# Nanobody design against diphthine synthase

The target is an archaeal diphthine synthase: MLTFIGLGLYDQKDISVKGLEAIREADVVYAEFYTSRLMGATLEDMQELYGKPVKVLMREDVEQHPKDTVLSDAVDKKVVFLTGGDAMVATTHVDLRLRAKKMGIETRLIHGASIQSAVCGLTGLQNYRFGKSATIAFPYKDIISETPYDTILMNKKNGLHTLLFLDIDREKGYMTVNRGIELLLKVEERRKEGAVAGALCVGIARAGSPSPCVRAGRIEELQAFDFGGPLHIMVMPADLHFLEEEALQDLAGLKLG

The starting nanobody, numbered sequentially along the chain: QVQLQESGGGLVQAGGSLRLSCAASGRTDSIANMGWFRKAPGKEREFVAAIDLFAGTTYYADSVKGRFAFSRDNAKNTVYLQMNSLKPEDTAVYYCVAAVWLGKISFKESNFQYWGQGTQVTVSS

The two are predicted to dock like this:
């Protein structure tokens, strides 16, 4: 049996009671941290809470040869597979689940809090007013991907907000809102289509922590704002509903004027 | 499944300098934090320094701040500890340590899953 468990947003305490119960009944506990990070927990913190050792898997273990670990164990054991956030949101783990089912392995999904829903709660922006999301990637050989810019432009044309994930790279670190803004503005200088210049922007840091940072303002003003430690995420809103505007003023420091 | 190999220890006079190296091999893609602990005779192991390999942030025990400096060579999966202005109380076996990635760095020795065999540093007065 293979149980997928979402770990939530920030630390080991974000796991559901159902998730913790399933871990304690498991024969084998696997986790991956390449899709998301629990910035408020160490591996020891997790293992102390669970009362179980946690075996960390890399992307290759999960995506290329899962039969060597997760799937082989799940044939005759109770296996849990831990993922930050919600296990099926913004991951390829649905493929692993489908492969397990094709092998006759029983699967379960235990949800955790997703950053996608947390952004709505932290900002007051309505979930149904979000369009396609995009990731701002670190430049590759000095080439900046224009996909985030194009996504913002398309969403604004349709009156939709854009959720922007910020890249994580082992050598370049955790992308900040500030670096994301810099990259978007560089694309704007080249494209000049007005998708981001002078636009409203929301930066978010440490969602789910005791000290989250949520700040809204003009994109150029936020470029100098200190959001503090990781993880960061951004929103480029479209036109605001009046309640969304009030929420950004009250919850994210938006100043109209 | 990660192996850590220290080098660069030795005997040095007080006020001198040494540079320790730690090369990681095996499944090094699983490592998010590296650091150093030391064990002096008659004392418990103590934290010396650590680096978050993703953020590049370095951390130092108060007793070594300003005298020790971390650096790294990502191409060689190697970290270095430059130890300047050495004192006799710096005499210890220095252990390279590594922790599996979770995001939060910890200075407790129980949070480091991989340990080198240690290299002796002796500072004479």
């Amino acid at each position: 049996m293979l149980t997928f468990i979402g770990l939530g947003l920030y630390d080991q305490k974000d796991i559901s009671v159902k998730g913790l119960e399933a871990i304690r009944e498991a024969d084998v506990v696997y986790a991956e941290f390449y899709t998301s990070r629990l910035m408020g927990a160490t591996l020891e913190d997790m293992q102390e809470l669970y009362g179980k050792p946690v075996k960390v898997l890399m992307r290759e273990d999960v995506e290329q040869h899962p039969k060597d670990t997760v799937l082989s164990d799940a044939v005759d054991k109770k296996v849990v597979f831990l993922t930050g956030g919600d296990a099926m949101v913004a991951t390829t783990h649905v493929d692993l689940r489908l492969r397990a089912k094709k092998m006759g392995i029983e699967t379960r999904l235990i949800h955790g809090a997703s950053i996608q829903s947390a952004v709505c709660g932290l900002t007051g922006l309505q979930n149904y007013r979000f369009g396609k999301s995009a990731t701002i990637a670190f430049p590759y050989k000095d080439i900046i991907s224009e996909t985030p810019y194009d996504t913002i432009l398309m969403n604004k044309k349709n009156g939709l907000h854009t959720l922007l994930f910020l890249d994580i790279d082992r050598e370049k670190g955790y992308m900040t809102v500030n670096r994301g803004i810099e990259l978007l503005l560089k694309v704007e200088e080249r494209r000049k289509e007005g998708a981001v210049a002078g636009a409203l922007c929301v930066g978010i840091a440490r969602a789910g922590s005791p000290s989250p940072c949520v700040r809204a303002g003009r994109i150029e003003e936020l470029q100098a704002f200190d959001f503090g430690g990781p993880l960061h995420i951004m929103v480029m809103p479209a036109d605001l509903h009046f309640l969304e505007e009030e929420a950004l003023q009250d919850l994210a420091g938006l100043k109209l004027g | 499944q990660v192996q850590l190999q220290e080098s660069g220890g030795g005997l040095v006079q007080a006020g001198g300098s040494l540079r320790l190296s730690c090369a990681a091999s095996g499944r090094t893609d699983s490592i998010a934090n590296m650091g150093w602990f030391r064990k002096a005779p008659g004392k418990e192991r103590e934290f010396v320094a650590a680096i978050d390999l993703f953020a590049g942030t370095t951390y130092y025990a108060d007793s070594v701040k300003g005298r020790f400096a971390f650096s790294r060579d990502n191409a060689k999966n190697t970290v270095y500890l430059q130890m300047n202005s050495l004192k006799p109380e710096d005499t210890a076996v220095y252990y390279c340590v590594a922790a599996v990635w979770l995001g939060k760095i910890s200075f407790k020795e129980s949070n480091f899953q991989y340990w080198g065999q240690g290299t002796q540093v002796t500072v004479s007065s």

All structures and outcomes here come from computer predictions, not from laboratory measurements.

## Step 1: I31T + K104R

Q: How does the starting design respond to I31T in CDR1 and K104R in CDR3?

A: Computed binding goes down, so the start remains the running best. Binder K104 lies against target G40, A41 and T42, while I31 only grazes target R170. The variant cannot be placed reliably. Arginine keeps the charge but its broader tip may fit poorly, though I31T could equally be responsible.

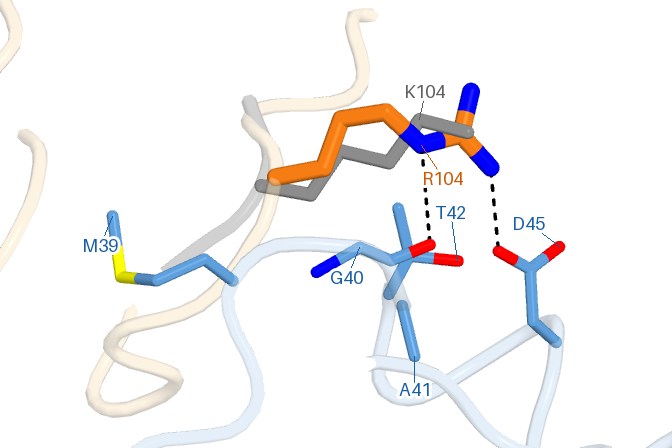
K104R beside target G40, A41 and T42, with the old side chain gray, the new one orange and target residues blue. Here and below, any dashes link polar atoms that lie close in one sampled model; some don't hold up in repeat predictions, and the text doesn't count them.

## Step 2: L102P + I105V

Q: What follows from L102P + I105V, both in CDR3?

A: Predicted binding is greatly improved, and both changes are carried forward. Binder L102 only skims the target, whereas P102 nestles among target F33, L38, A41, T42, L43 and M46. Proline's compact, rigid ring plausibly suits this largely nonpolar patch. Position 105 makes no lasting contact either way, but an indirect contribution remains possible.

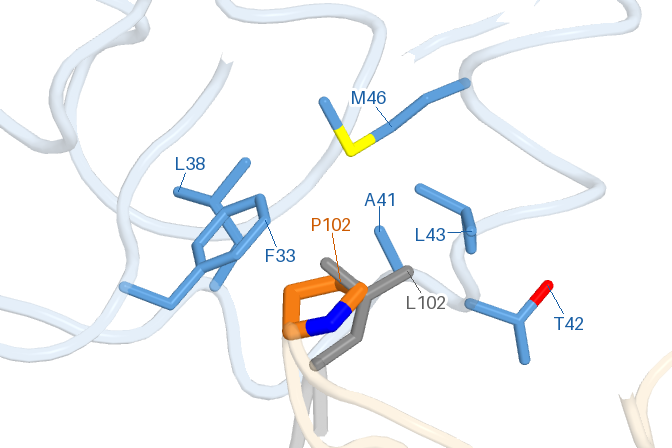
L102P with target F33, L38, A41, T42, L43 and M46.

## Step 3: D52V + P102Y

Q: What happens with D52V in CDR2 and P102Y in CDR3?

A: The variant scores far below the running best and is dropped. Binder D52 has only marginal contact with target Y174, while P102 is well surrounded. No dependable pose emerges afterward. Tyrosine may be too large for proline's niche, although losing the aspartate could also matter.

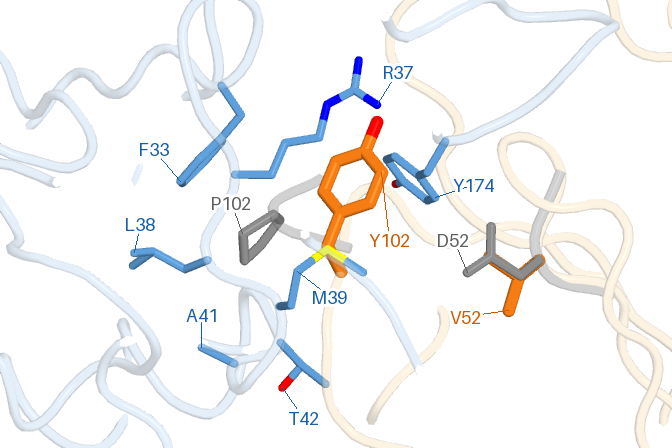
P102Y and D52V, laid onto the earlier design's pose, near target F33, L38, T42 and Y174.

## Step 4: R27S + S106I

Q: How do R27S in CDR1 and S106I in CDR3 fare?

A: Computed binding falls sharply, and neither is kept. Binder R27 rests on target M58 and forms a salt bridge with target D61, while S106 brushes target T42. The variant's placement is uncertain, but serine has neither the reach nor the charge to replace that bridge.

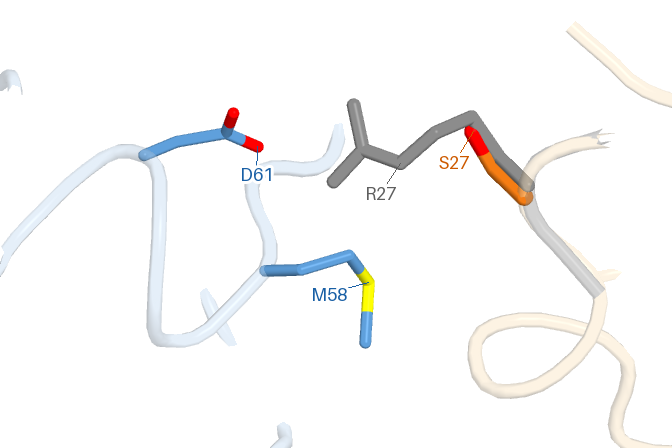
R27S, laid onto the earlier design's pose, with target M58 and D61.

## Step 5: R27Q + S110E

Q: What about R27Q in CDR1 with S110E in CDR3?

A: Predicted binding is greatly reduced, so the running best stands. Binder Q27 loses arginine's contacts with target M58 and D61. E110, like the serine, only grazes target E44, but brings negative charge toward an acidic helix. Both changes plausibly worsen the charge match, and new backbone hydrogen bonds from CDR1 to target R170 do not compensate.

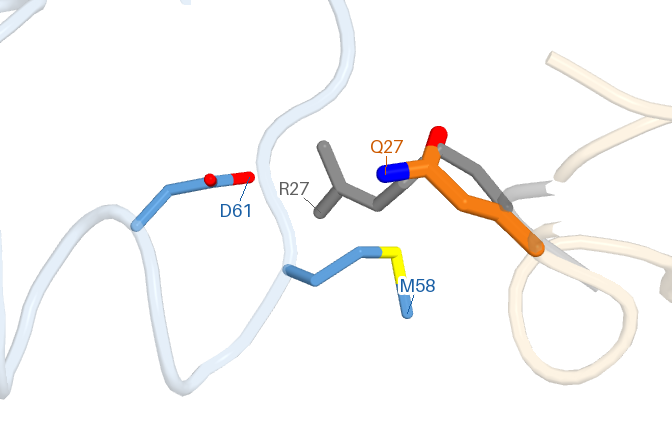
R27Q with target M58 and D61.

## Step 6: F54N + S110Y

Q: Where does F54N in CDR2, paired with S110Y in CDR3, leave the design?

A: It scores far below the running best and is set aside. Binder F54 lies against target R37, I168, D169, R170 and Y174, while S110 is peripheral. The variant finds no reliable pose. Small, polar asparagine may cover this surface poorly, though the added tyrosine could also interfere.

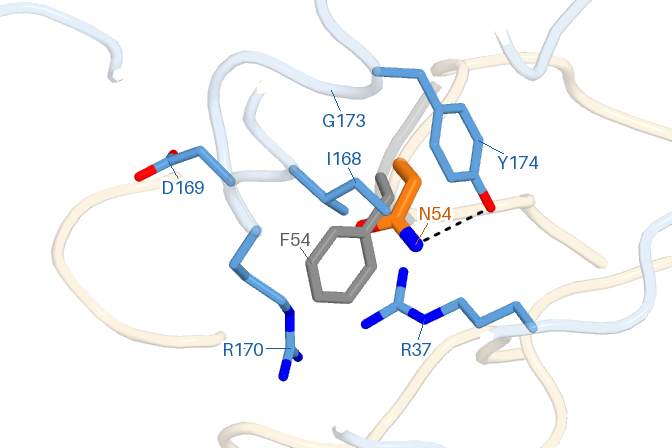
F54N with target R37, I168, D169, R170 and Y174.

## Step 7: F54M + W101F

Q: What is the effect of F54M in CDR2 and W101F in CDR3?

A: Computed binding goes up, making this the running best. Binder M54 covers a narrower patch, target R170, G173 and Y174, and F101 keeps tryptophan's contacts with target F33 and R37. Binder P102 gains a backbone hydrogen bond with target L38, and D29 no longer sits near the like-charged target E60, although N74 and N77 lose hydrogen bonds to target R170. The slimmer hydrophobic residues may let the loops settle better, but their contributions cannot be separated.

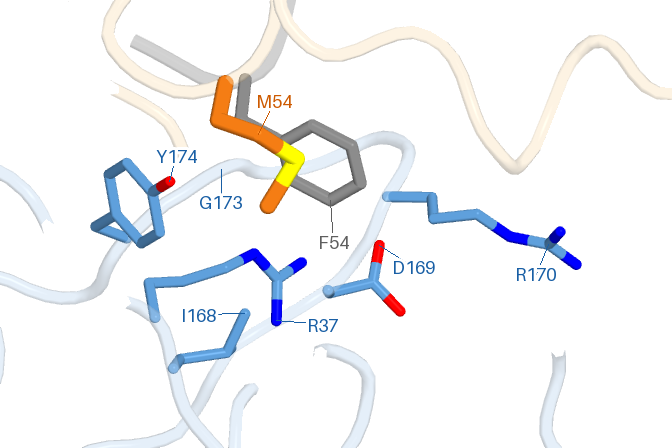
F54M with target R37, I168, D169, R170, G173 and Y174.

## Step 8: D29S + K104G

Q: How does the design take D29S in CDR1 and K104G in CDR3?

A: Predicted binding is reduced, and the pair is discarded. Binder D29 leans on target M58, which serine only brushes. G104 keeps lysine's backbone hydrogen bond with target A41 but loses its packing along target G40, A41 and T42. Both shorter residues give up contact, which probably explains the decline.

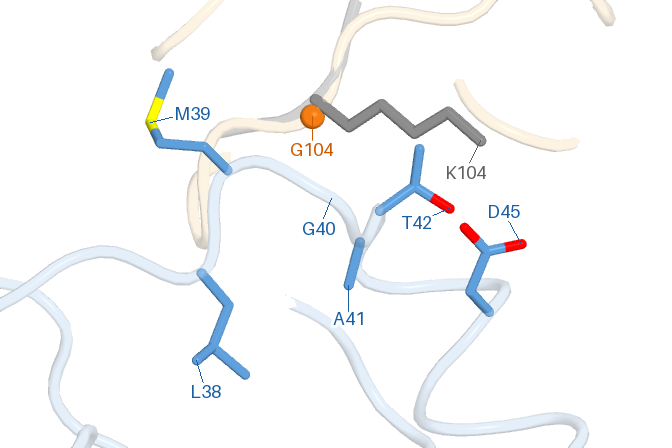
K104G with target G40, A41 and T42.

## Step 9: D29G + P102V

Q: What comes of D29G in CDR1 and P102V in CDR3?

A: Computed binding drops steeply, leaving the running best in place. Binder G29 loses contact with target M58. V102 retains most of proline's neighbors and the backbone bond to target L38, but no longer packs against that residue. These modest losses hardly explain so large a fall. Both changes allow more backbone freedom, which may loosen the loops.

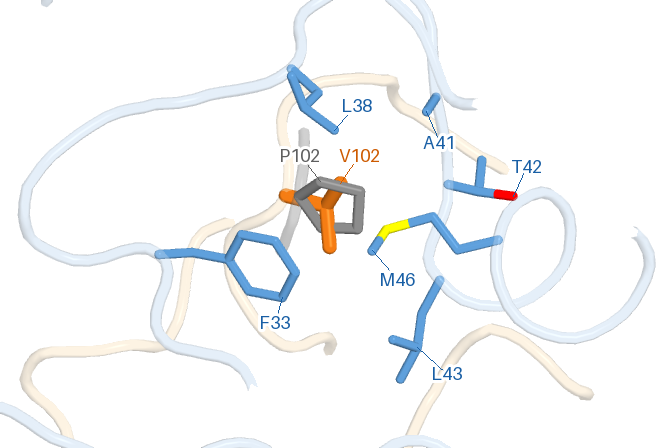
P102V with target F33, L38, A41, T42, L43 and M46.

## Step 10: M54K + K104Y

Q: What do M54K in CDR2 and K104Y in CDR3 do?

A: They greatly reduce predicted binding and are not retained. With no trustworthy pose, the reasons are tentative. Lysine puts a positive charge where binder M54 meets the positive target R170, and tyrosine puts a broad ring where K104 runs along target G40 to T42.

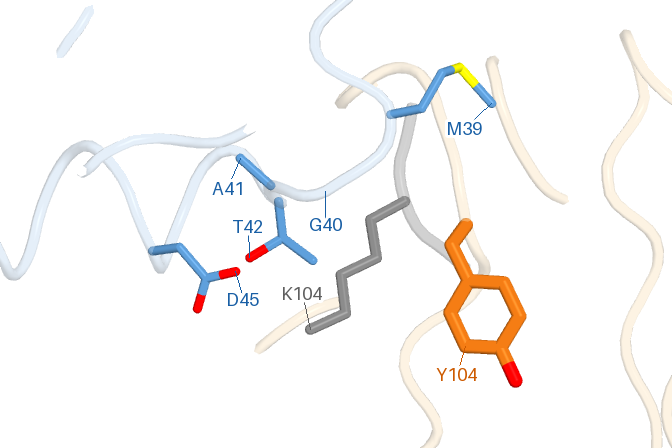
K104Y, laid onto the earlier design's pose, with target G40, A41 and T42.

## Step 11: S110R + N111D

Q: How do the neighboring CDR3 changes S110R + N111D turn out?

A: The variant scores above the running best and replaces it. Where binder S110 merely skims target E44, R110 lies against it and forms salt bridges with target D45 and E48. D111 keeps asparagine's hydrogen bond and packing with target T42, but adds a like charge near target D45. Arginine's match to the acidic helix is the likelier source of the gain, though it is not tested alone.

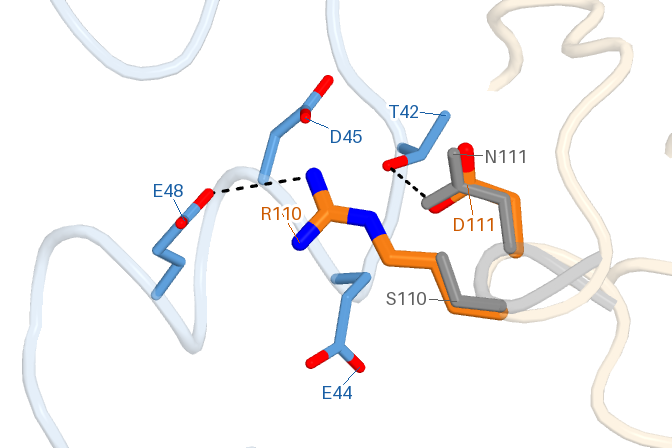
S110R and N111D with target T42, E44, D45 and E48.

## Step 12: K104G + R110S

Q: What results from K104G + R110S in CDR3?

A: Computed binding goes far down, so both are rejected. Binder G104 again keeps the backbone bond to target A41 without lysine's packing. S110 gives up the salt bridges to target D45 and E48, and P102 loses its bond to target L38. Removing both positive charges may also leave binder D111 poorly tolerated beside the acidic helix.

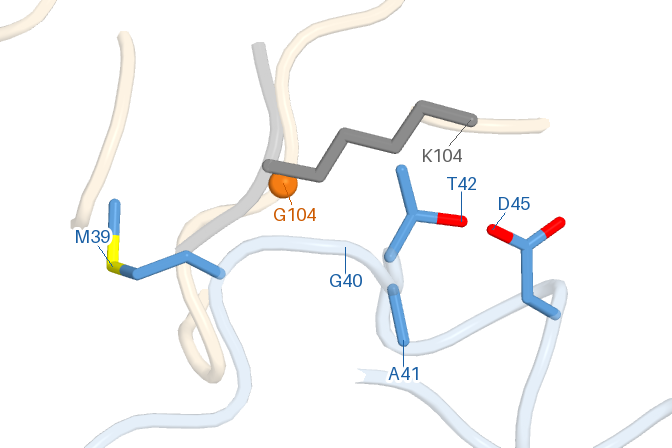
K104G with target G40, A41, T42 and D45.

## Step 13: L53Y + K104N

Q: How does L53Y in CDR2 combine with K104N in CDR3?

A: The pair scores well below the running best, a large loss, and is dropped. Binder position 53 only grazes target R170 with either residue. N104 still meets target G40 and A41, but loses target T42 and the backbone bond to A41, while binder V100 leaves target L43. Asparagine may be too short to hold this edge in place.

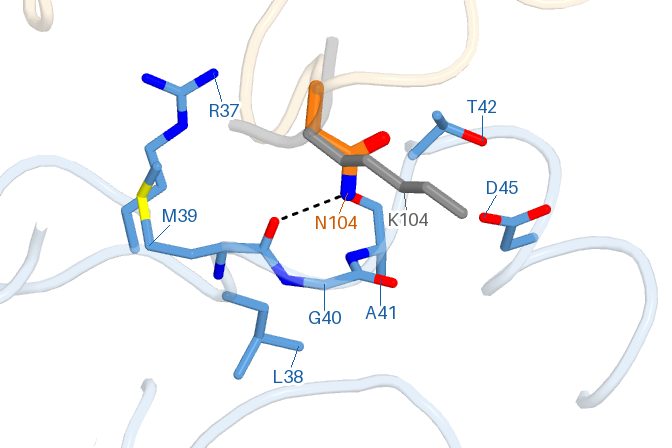
K104N with target G40, A41 and T42.

## Step 14: K104W + D111L

Q: What is the outcome of K104W + D111L in CDR3?

A: Predicted binding is much reduced, and the running best holds. Binder K104 and D111 both meet target T42, and without them the complex is not modelled reliably. Leucine removes the like charge near target D45 but cannot form a side-chain hydrogen bond, and tryptophan may crowd the target loop.

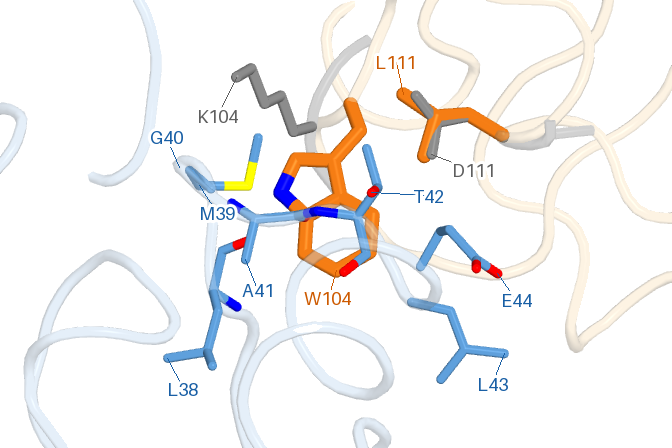
K104W and D111L, laid onto the earlier design's pose, with target G40, A41, T42 and E44.

## Step 15: I31Q + P102F

Q: What happens with I31Q in CDR1 and P102F in CDR3?

A: Computed binding goes down sharply, and neither is carried forward. Binder Q31 loses isoleucine's backbone hydrogen bond to target R170. Of proline's partners, F102 retains only target T42, and the backbone bond to target L38 disappears. As with tyrosine, an aromatic ring seems too large for the niche.

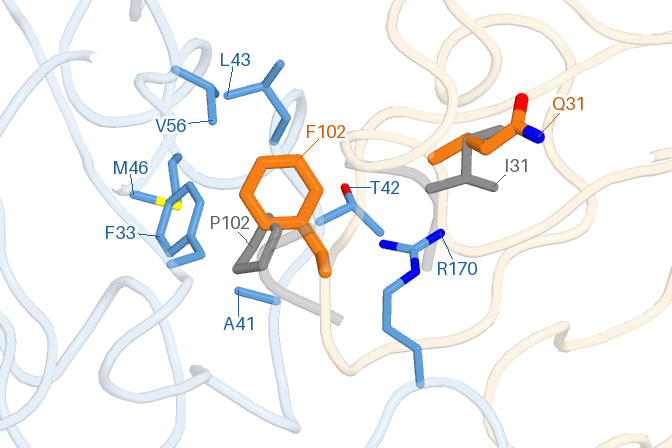
P102F and I31Q with target F33, T42, L43, M46 and R170.

## The final design

The overall best comes from step 11 and carries F54M + W101F + L102P + I105V + S110R + N111D. Its predicted binding is far above the start's, and its interface is modelled with confidence.

Final sequence: QVQLQESGGGLVQAGGSLRLSCAASGRTDSIANMGWFRKAPGKEREFVAAIDLMAGTTYYADSVKGRFAFSRDNAKNTVYLQMNSLKPEDTAVYYCVAAVFPGKVSFKERDFQYWGQGTQVTVSS

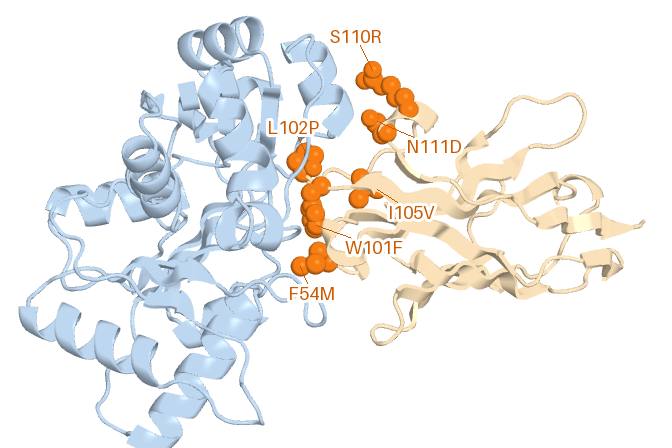
The final complex, with the target pale blue, the binder pale orange and side chains that differ from the start as orange spheres.

## What this target wants from a binder

Because every step pairs changes, preferences at single positions are inferences. The predictions favor a CDR3 centered on compact, rigid P102 among target F33, L38, L43 and M46, flanked by nonpolar V100 and aromatic F101. They favor long, slender K104 along target G40 to T42, and a hydrogen-bonding side chain at binder position 111 for target T42.

Around this core, they favor arginine at binder position 27 for target D61 and at 110 for target D45 and E48. Binder position 54 suits a hydrophobic residue such as methionine against target R170 and Y174, while D29 and I31 are best left in place.

The predictions argue against aromatic rings or valine at binder position 102, polar or charged residues at 54, removing the positive charge at 27 or 110, and replacing K104 with anything shorter or bulkier, even arginine.